# Substitution trials on a minibinder for a Penicillium Receptor L-domain protein

The target was the Receptor L-domain domain-containing protein from Penicillium, possibly a single domain of it.

Target sequence: MRIVSAWQKAVAKSDACSSSVTISSQSDADKLSSCDRLDGSITISSSINGLLTINNVEEIKGALIAEGVSELTNPFVPDLESVQGGITLSNLNSLTTITMDALSQVSSSVLITGNPQLKTLGFQDLEKVEGQWELAG

Starting binder: MRDRMFFLFKEAKKIIKQPNADEKRFLELLDEYEKLLYEMVKRGEPYEAFAEMYIYLNNRYEAYKERKAKENQ

Predicted complex (target, then binder):
């Protein structure tokens, strides 16, 4: 028999999947990895640099936001399939790559503006954006 | 070790979502994952998120077993 109950006692109960989250470290992003669906929004803090990986999250009911995160180079969100509150990636001076290859639907706007180094958009499966689509340098 | 744990998690999740899961393979992946989880604790690494992932997989397994039991009624 596996000792699941010992791990359950070692881990405080969390409402991370049911509230909005500000990600200030990779460790903060990892806390979302048991959430198939996040009921709130994800905001990427200006303290993030380089690659940020958000694993397993398939749906965001709120928004995915990164504004003025000058050292973020790649938001790698491989399992994300839908976002209801929209995506804002703006004024990201070091952003080169966006990787959201499973994303198929955004129920609001996609605003990708002010990203002078951006070279690669990984939205290969994106079929539906119900709000404004804006892509500007 | 962290990348291996995410790989194990994703593979185990894919298996247990099948109508007729390869339970032996699933449990093998869980065993390796738990060994890595104990190692993470020994090293003093932030383990709580990875423990929640382990708990998630076990809950999925229990749900699978309950579903299969009802199908055999």
């Amino acid at each position: 028999m596996r000792i699941v109950s010992a791990w359950q006692k070692a881990v405080a109960k969390s409402d991370a999947c049911s509230s909005s989250v500000t990600i200030s470290s990779q460790s903060d992003a990892d806390k979302l990895s048991s959430c198939d669906r996040l009921d709130g929004s994800i905001t990427i803090s200006s303290s993030i640099n380089g690659l940020l990986t958000i694993n397993n999250v398939e749906e965001i009911k709120g928004a995915l936001i990164a504004e003025g995160v000058s050292e973020l180079t790649n938001p790698f969100v491989p399992d994300l399939e839908s976002v209801q509150g929209g995506i804002t990636l703006s004024n990201l001076n070091s952003l080169t790559t966006i990787t959201m290859d499973a994303l198929s639907q955004v129920s609001s706007s996609v605003l990708i503006t002010g990203n002078p180094q951006l070279k690669t958009l990984g939205f290969q499966d994106l079929e539906k954006v119900e709000g404004q689509w804006e892509l500007a340098g | 070790m962290r990348d291996r744990m995410f790989f194990l998690f994703k593979e185990a999740k894919k298996i247990i979502k099948q109508p007729n899961a390869d339970e032996k393979r699933f449990l093998e992946l869980l065993d390796e994952y738990e060994k890595l989880l104990y190692e993470m604790v020994k090293r003093g690494e932030p383990y709580e998120a990875f423990a929640e992932m382990y708990i998630y997989l076990n809950n999925r397994y229990e749900a699978y077993k309950e579903r299969k039991a009802k199908e055999n009624q």

None of these binders was made or tested, and every structure and outcome is a computed prediction.

## Trial 1: Lys17Arg

Lys17, in the binder's first helix, only grazed the target's Glu58. With arginine there, predicted binding was stronger. Arg17 formed salt bridges with both Asp36 and Glu58 of the target, probably because its longer reach and broad charged tip could span the two acids. This variant became the working design.

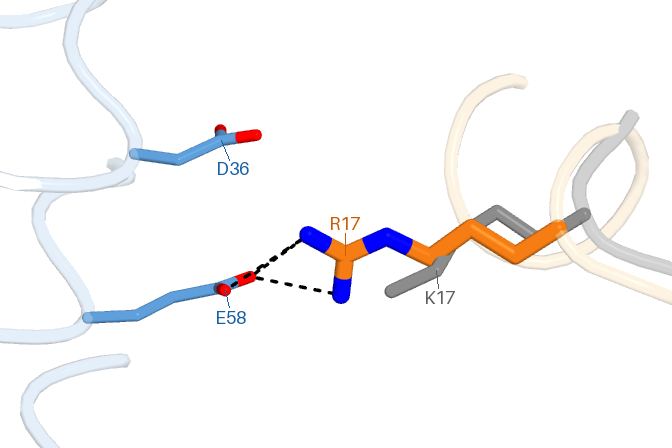
Lys17Arg beside the target's Asp36 and Glu58, with the old side chain in gray, the new one in orange and target residues in blue. These views use one predicted model apiece and draw its polar contacts as dashes; the discussion ignores those that don't recur across predictions.

## Trial 2: Asn58Tyr

The binder's Asn58, in the third helix, rested against the target's Val4. Predicted affinity was essentially unchanged by tyrosine. The ring reached the target's Met1 as well as Val4, but the binder's Leu27, Leu30 and Asp31 lost hold of the target's Arg2, so gains and losses may have cancelled. Asn58 stayed.

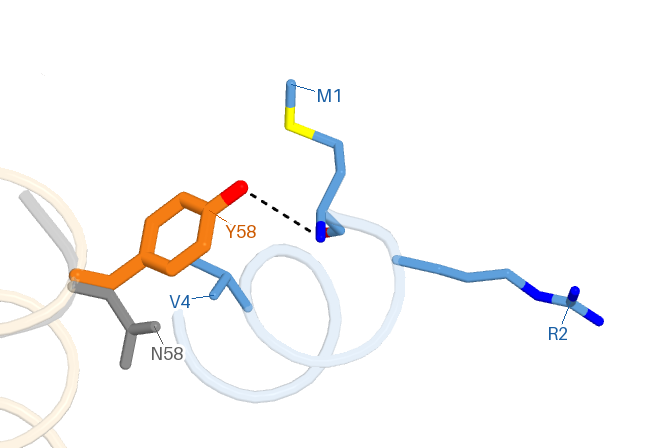
Asn58Tyr with the target's Met1, Arg2 and Val4.

## Trial 3: Ala49Met and Glu52Phe

In the binder's third helix, Ala49 touched the target's Asp30, while Glu52 touched its Val11 and hydrogen-bonded to its Ser34. Predicted affinity rose sharply with the two substitutions.

The binder shifted on the target. Met49 reached Asp30 and Asn55, and Phe52 settled among Val11, Asp30, Lys31, Ser33 and Ser34. The binder's Glu48 moved close to the target's Asp30, while its Arg2, Phe6 and Lys10 lost their contacts. Burying larger nonpolar side chains probably outweighed those losses, though neither substitution could be credited alone. Both entered the working design.

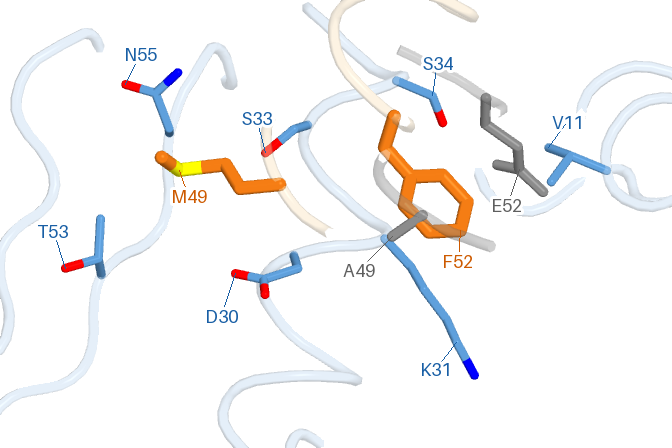
Ala49Met and Glu52Phe among the target's Val11, Asp30, Lys31, Ser33, Ser34, Thr53 and Asn55.

## Trial 4: Phe52Lys and Tyr56His

The binder's Phe52 occupied the patch between the target's Val11 and Ser34. One helical turn along, Tyr56 lay against the target's Ser34 and Asp36, hydrogen-bonding to the latter. The double variant was expected to be a much weaker binder, and it could not be placed reliably on the target. Losing both large rings may have removed the center of the interface, but their shares could not be separated. Neither substitution was kept.

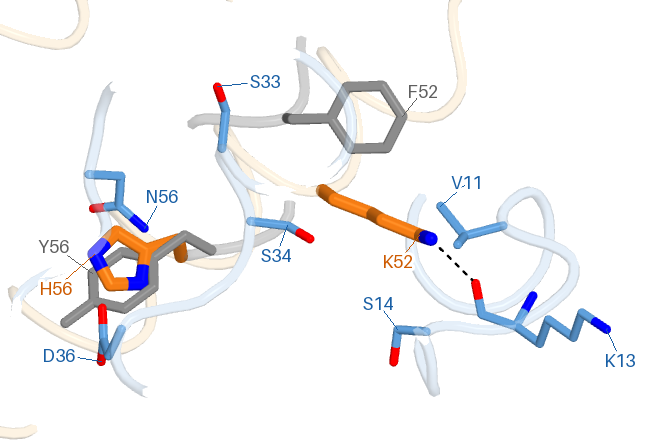
Phe52Lys and Tyr56His near the target's Val11, Ser33, Ser34, Asp36 and Asn56.

## Trial 5: Lys13Val

Lys13, in the binder's first helix, made a hydrogen bond to the target's Asn56 and a salt bridge to its Glu58. Predicted affinity fell steeply with valine, and no dependable binding arrangement emerged. A short, uncharged side chain can make neither interaction, which suggested that they helped anchor this helix. The lysine remained.

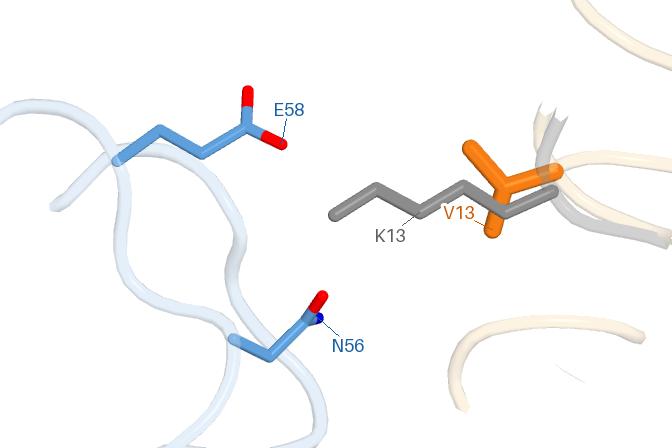
Lys13Val overlaid on the working design's pose, with the target's Asn56 and Glu58.

## Trial 6: Phe9Leu and Glu48Arg

Phe9, in the binder's first helix, leaned on the target's Asn56. Glu48, in the third, sat against the target's Asp30 despite their shared negative charge. Together, the substitutions were predicted to be very harmful.

Arg48 formed a salt bridge with the target's Asp30 and hydrogen bonds with its Ser27, but also approached its positively charged Lys31. Leu9 hardly reached Asn56. The new repulsion, the lost ring or both may have outweighed the added polar contacts. The pair was dropped.

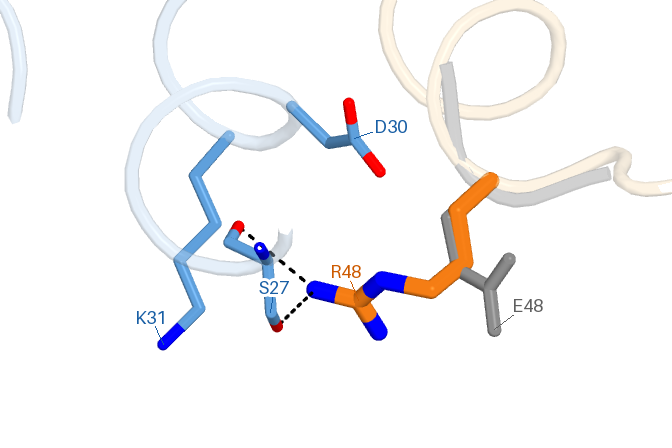
Glu48Arg with the target's Ser27, Asp30 and Lys31.

## Trial 7: Phe52Glu and Met53Ala

The binder's Phe52 covered the target's Val11 and the stretch from Asp30 to Ser34, while its neighbor Met53 brushed the target's Ser33 and Asn55. With glutamate and alanine, predicted binding was far weaker, and the binder's position became uncertain. Trading a ring for an acid near the target's Asp30 was a plausible cause. However, the starting design had bound in the model with Glu52, so trimming Met53 may also have mattered. The working design was unchanged.

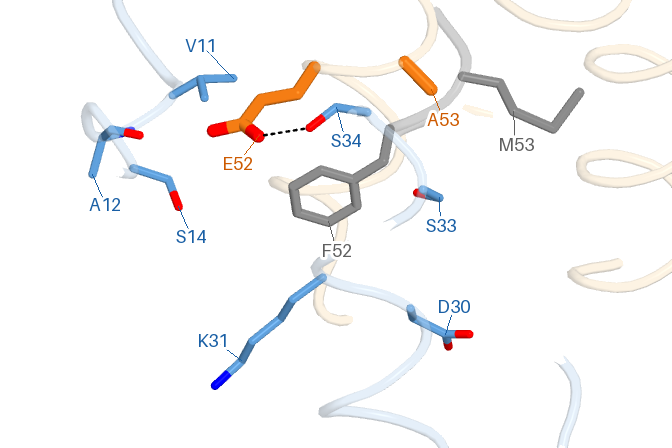
Phe52Glu and Met53Ala near the target's Val11, Asp30, Lys31, Ser33 and Ser34.

## Trial 8: Tyr54Gln

Tyr54, in the binder's third helix, lay against the target's Val4. Glutamine was predicted to be harmless, though no improvement. It made only a glancing contact with the target's Trp7, while the binder's Lys10 regained a salt bridge to the target's Asp79. The ring appeared dispensable, but the substitution was not adopted.

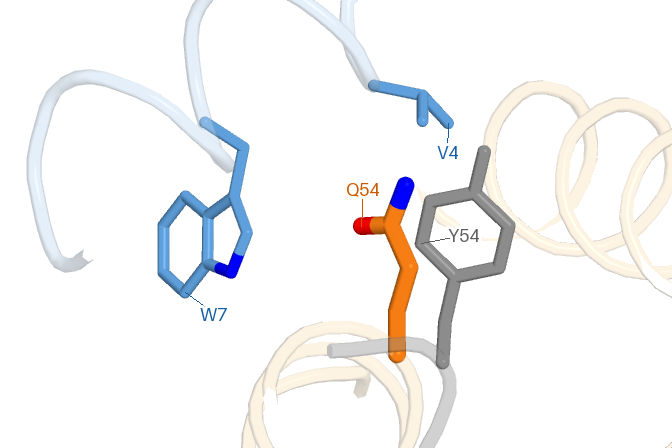
Tyr54Gln beside the target's Val4 and Trp7.

## Trial 9: Tyr54Trp

The binder's Tyr54, with its contact to the target's Val4, was next replaced by tryptophan. Predicted affinity stayed about level. The larger ring rested on the target's Gln8 instead. Tolerance of both glutamine and tryptophan suggested a peripheral position with room to spare, and Tyr54 was retained.

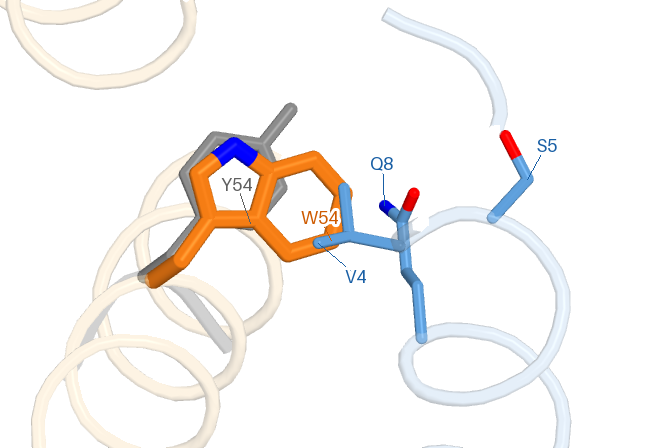
Tyr54Trp with the target's Val4, Ser5 and Gln8.

## Trial 10: Arg17Gln and Tyr54Glu

The binder's Arg17 bridged the target's Asp36 and Glu58, and its Tyr54 touched the target's Val4. Predicted affinity was lower for this pair. Gln17 found no lasting partner, and Glu54 just skimmed the target's Arg2 and Val4. Since position 54 had tolerated other changes, the missing salt bridges were the likelier cause, although a cost from the new acid could not be excluded. Both substitutions were set aside.

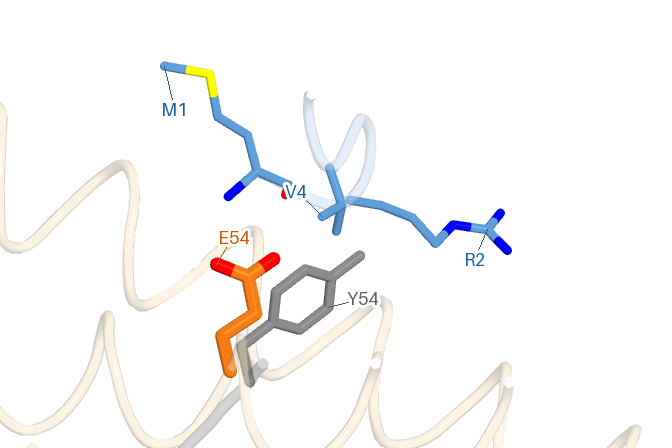
Tyr54Glu near the target's Met1, Arg2 and Val4.

## Trial 11: Phe52Tyr

The binder's Phe52 sat among the target's Val11, Asp30, Lys31, Ser33 and Ser34. Adding a hydroxyl left predicted binding much the same. Tyr52 touched the same residues, suggesting that the ring did the work and that this partly polar patch could accommodate the extra group. The working design kept Phe52.

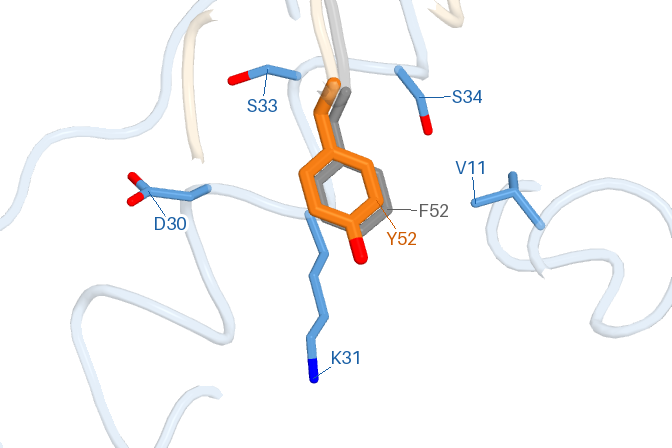
Phe52Tyr among the target's Val11, Asp30, Lys31, Ser33 and Ser34.

## Trial 12: Ile55Arg

Ile55, in the binder's third helix, nestled against Trp7, Gln8 and Val11 on a target helix. The arginine variant was expected to be a far weaker binder. It moved to a different pose, in which Arg55 had no consistent contact with the target. A long, charged side chain probably could not be buried on this largely hydrophobic surface. Ile55 stayed.

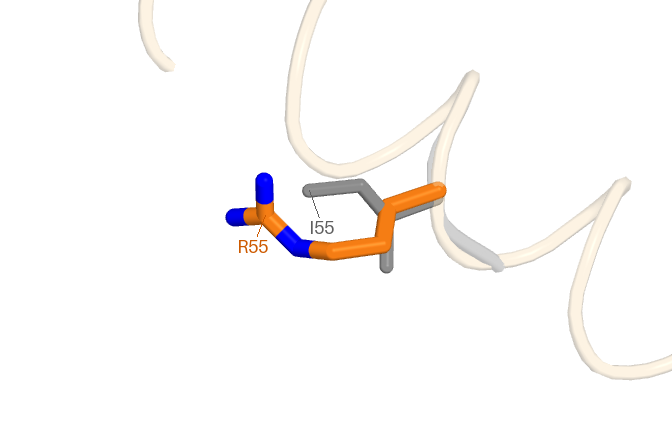
Ile55Arg, with the earlier binder overlaid on the variant's pose and no target residues drawn.

## Trial 13: Met53Tyr

Met53, in the binder's third helix, made only light contact with the target's Ser33 and Asn55. Tyrosine was predicted to be strongly harmful. It pressed against both residues and the target's Asn56, but the binder's Glu48 lost contact with the target's Asp30, and Met49 with its Asn55. The rigid ring may have wedged that end of the helix away, though the contacts did not fully explain so large an effect. It was not carried forward.

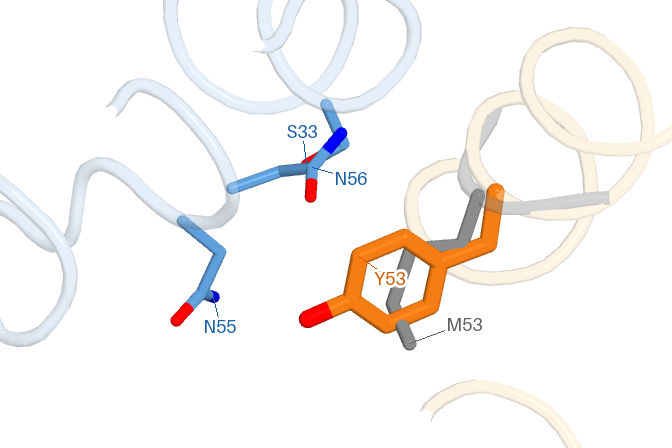
Met53Tyr with the target's Ser33, Asn55 and Asn56.

## Trial 14: Phe9Met

The binder's Phe9 rested on the target's Asn56. With methionine in its place, predicted affinity fell. Met9 still touched Asn56, so no lost contact accounted for the result. A flat, rigid ring may cover the asparagine, or support the binder's own helices, better than a flexible chain. Phe9 was retained.

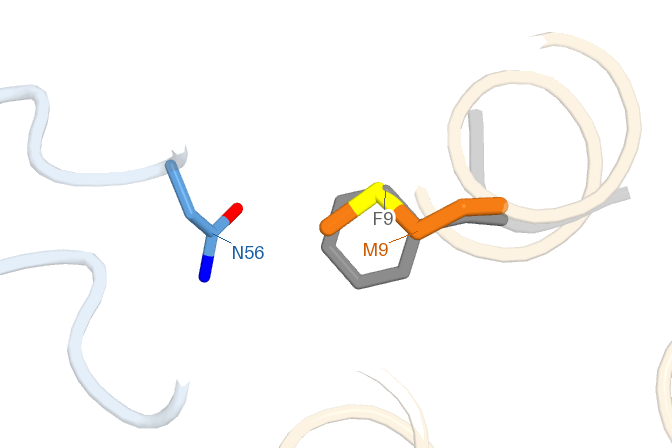
Phe9Met beside the target's Asn56.

## Trial 15: Phe9Thr and Glu34Val

Phe9 provided the binder's ring contact with the target's Asn56, while Glu34, in the second helix, only grazed the target's Met1 and Val4. Predicted binding was much weaker with threonine and valine, neither of which kept a steady hold on the target. The result fitted a preference for a ring at position 9, but valine, which suits helices poorly, may have contributed. The pair was discarded.

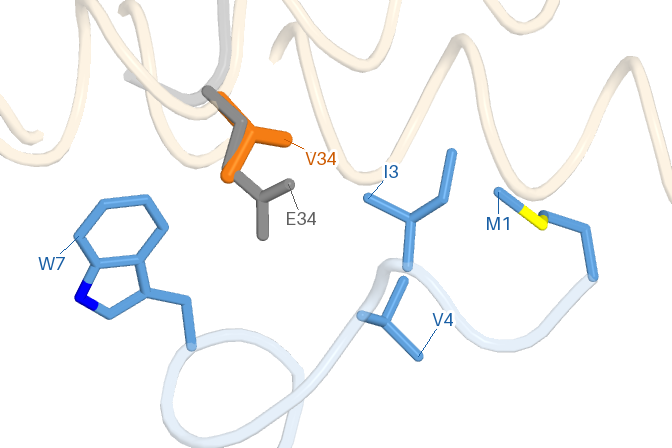
Glu34Val near the target's Met1, Ile3, Val4 and Trp7.

## Trial 16: Arg17Glu and Tyr38Ser

The binder's Arg17 paired with the target's Asp36 and Glu58, and Tyr38, in its second helix, lightly touched the target's Met1 and Ile3. For this variant, predicted affinity was far lower. Glu17 put a negative charge next to the target's Glu58, and Ser38 had no persistent contact. Turning attraction into repulsion probably explained much of the loss, although the serine's effect was not isolated. Neither was adopted.

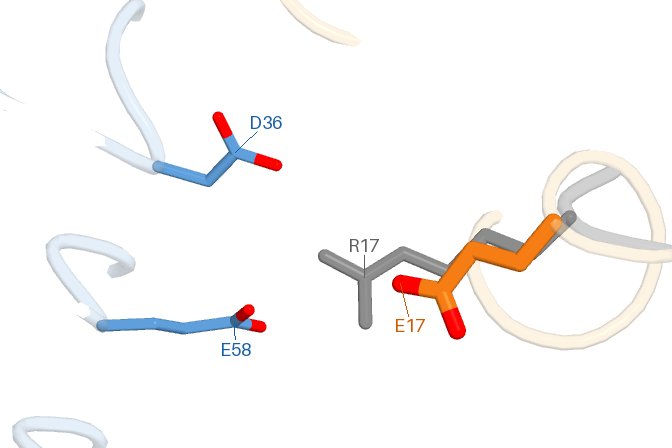
Arg17Glu with the target's Asp36 and Glu58.

## Trial 17: Tyr56Ser

The binder's Tyr56 lay across the target's Ser34 and Asp36 and hydrogen-bonded to Asp36. Predicted affinity fell drastically with serine, leaving no trustworthy model of the complex. Serine keeps a hydroxyl but probably lacked the reach and surface to replace tyrosine. Tyr56 remained.

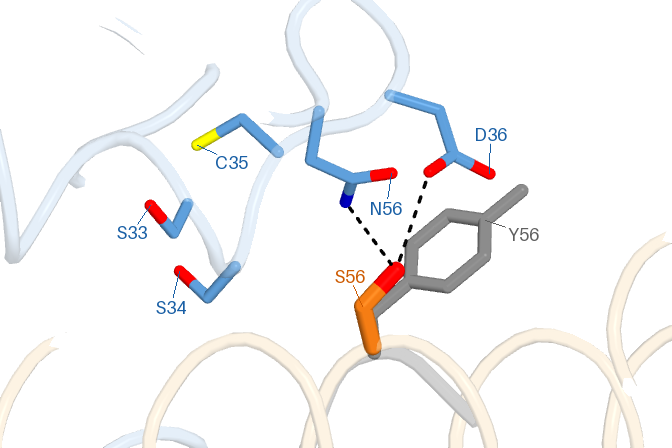
Tyr56Ser near the target's Ser33, Ser34, Cys35, Asp36 and Asn56.

## The final design

The best design came from trial 3 and carried Lys17Arg, Ala49Met and Glu52Phe. Its interface was modelled with confidence, and its predicted binding was far stronger than that of the starting design.

Final binder: MRDRMFFLFKEAKKIIRQPNADEKRFLELLDEYEKLLYEMVKRGEPYEMFAFMYIYLNNRYEAYKERKAKENQ

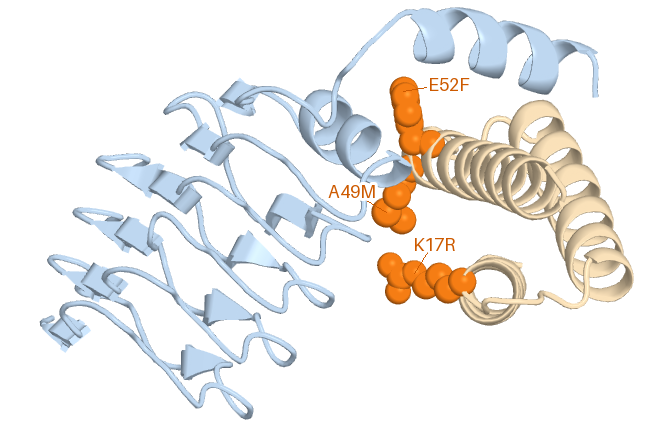
The final complex, with the target in pale blue, the binder in pale orange and side chains that differ from the start as orange spheres.

## What this target wants from a binder

The predictions favor a third helix bearing large nonpolar and aromatic side chains. Binder position 52 suits phenylalanine or tyrosine over the target's Val11 and the Asp30 to Ser34 stretch, accompanied by Met49, which was only tried together with Phe52. Position 55 favors a hydrophobic residue such as isoleucine against the target's Trp7 and Val11. Position 56 favors tyrosine reaching the target's Asp36.

On the first helix, the predictions favor positive charge facing the target's acids: Lys13 toward Glu58, and Arg17 toward both Asp36 and Glu58. Phenylalanine is preferred at position 9, over the target's Asn56. Binder positions 54 and 58 appear more forgiving.

The predictions argue against small side chains at binder positions 13 and 56, arginine at 55, tyrosine at 53 and loss of the ring at 9. Charged residues at 52 and a neutral or acidic residue at 17 also look unfavorable, though that evidence came from paired substitutions. Extra contacts alone did not ensure stronger predicted binding, especially when neighboring contacts were lost in exchange.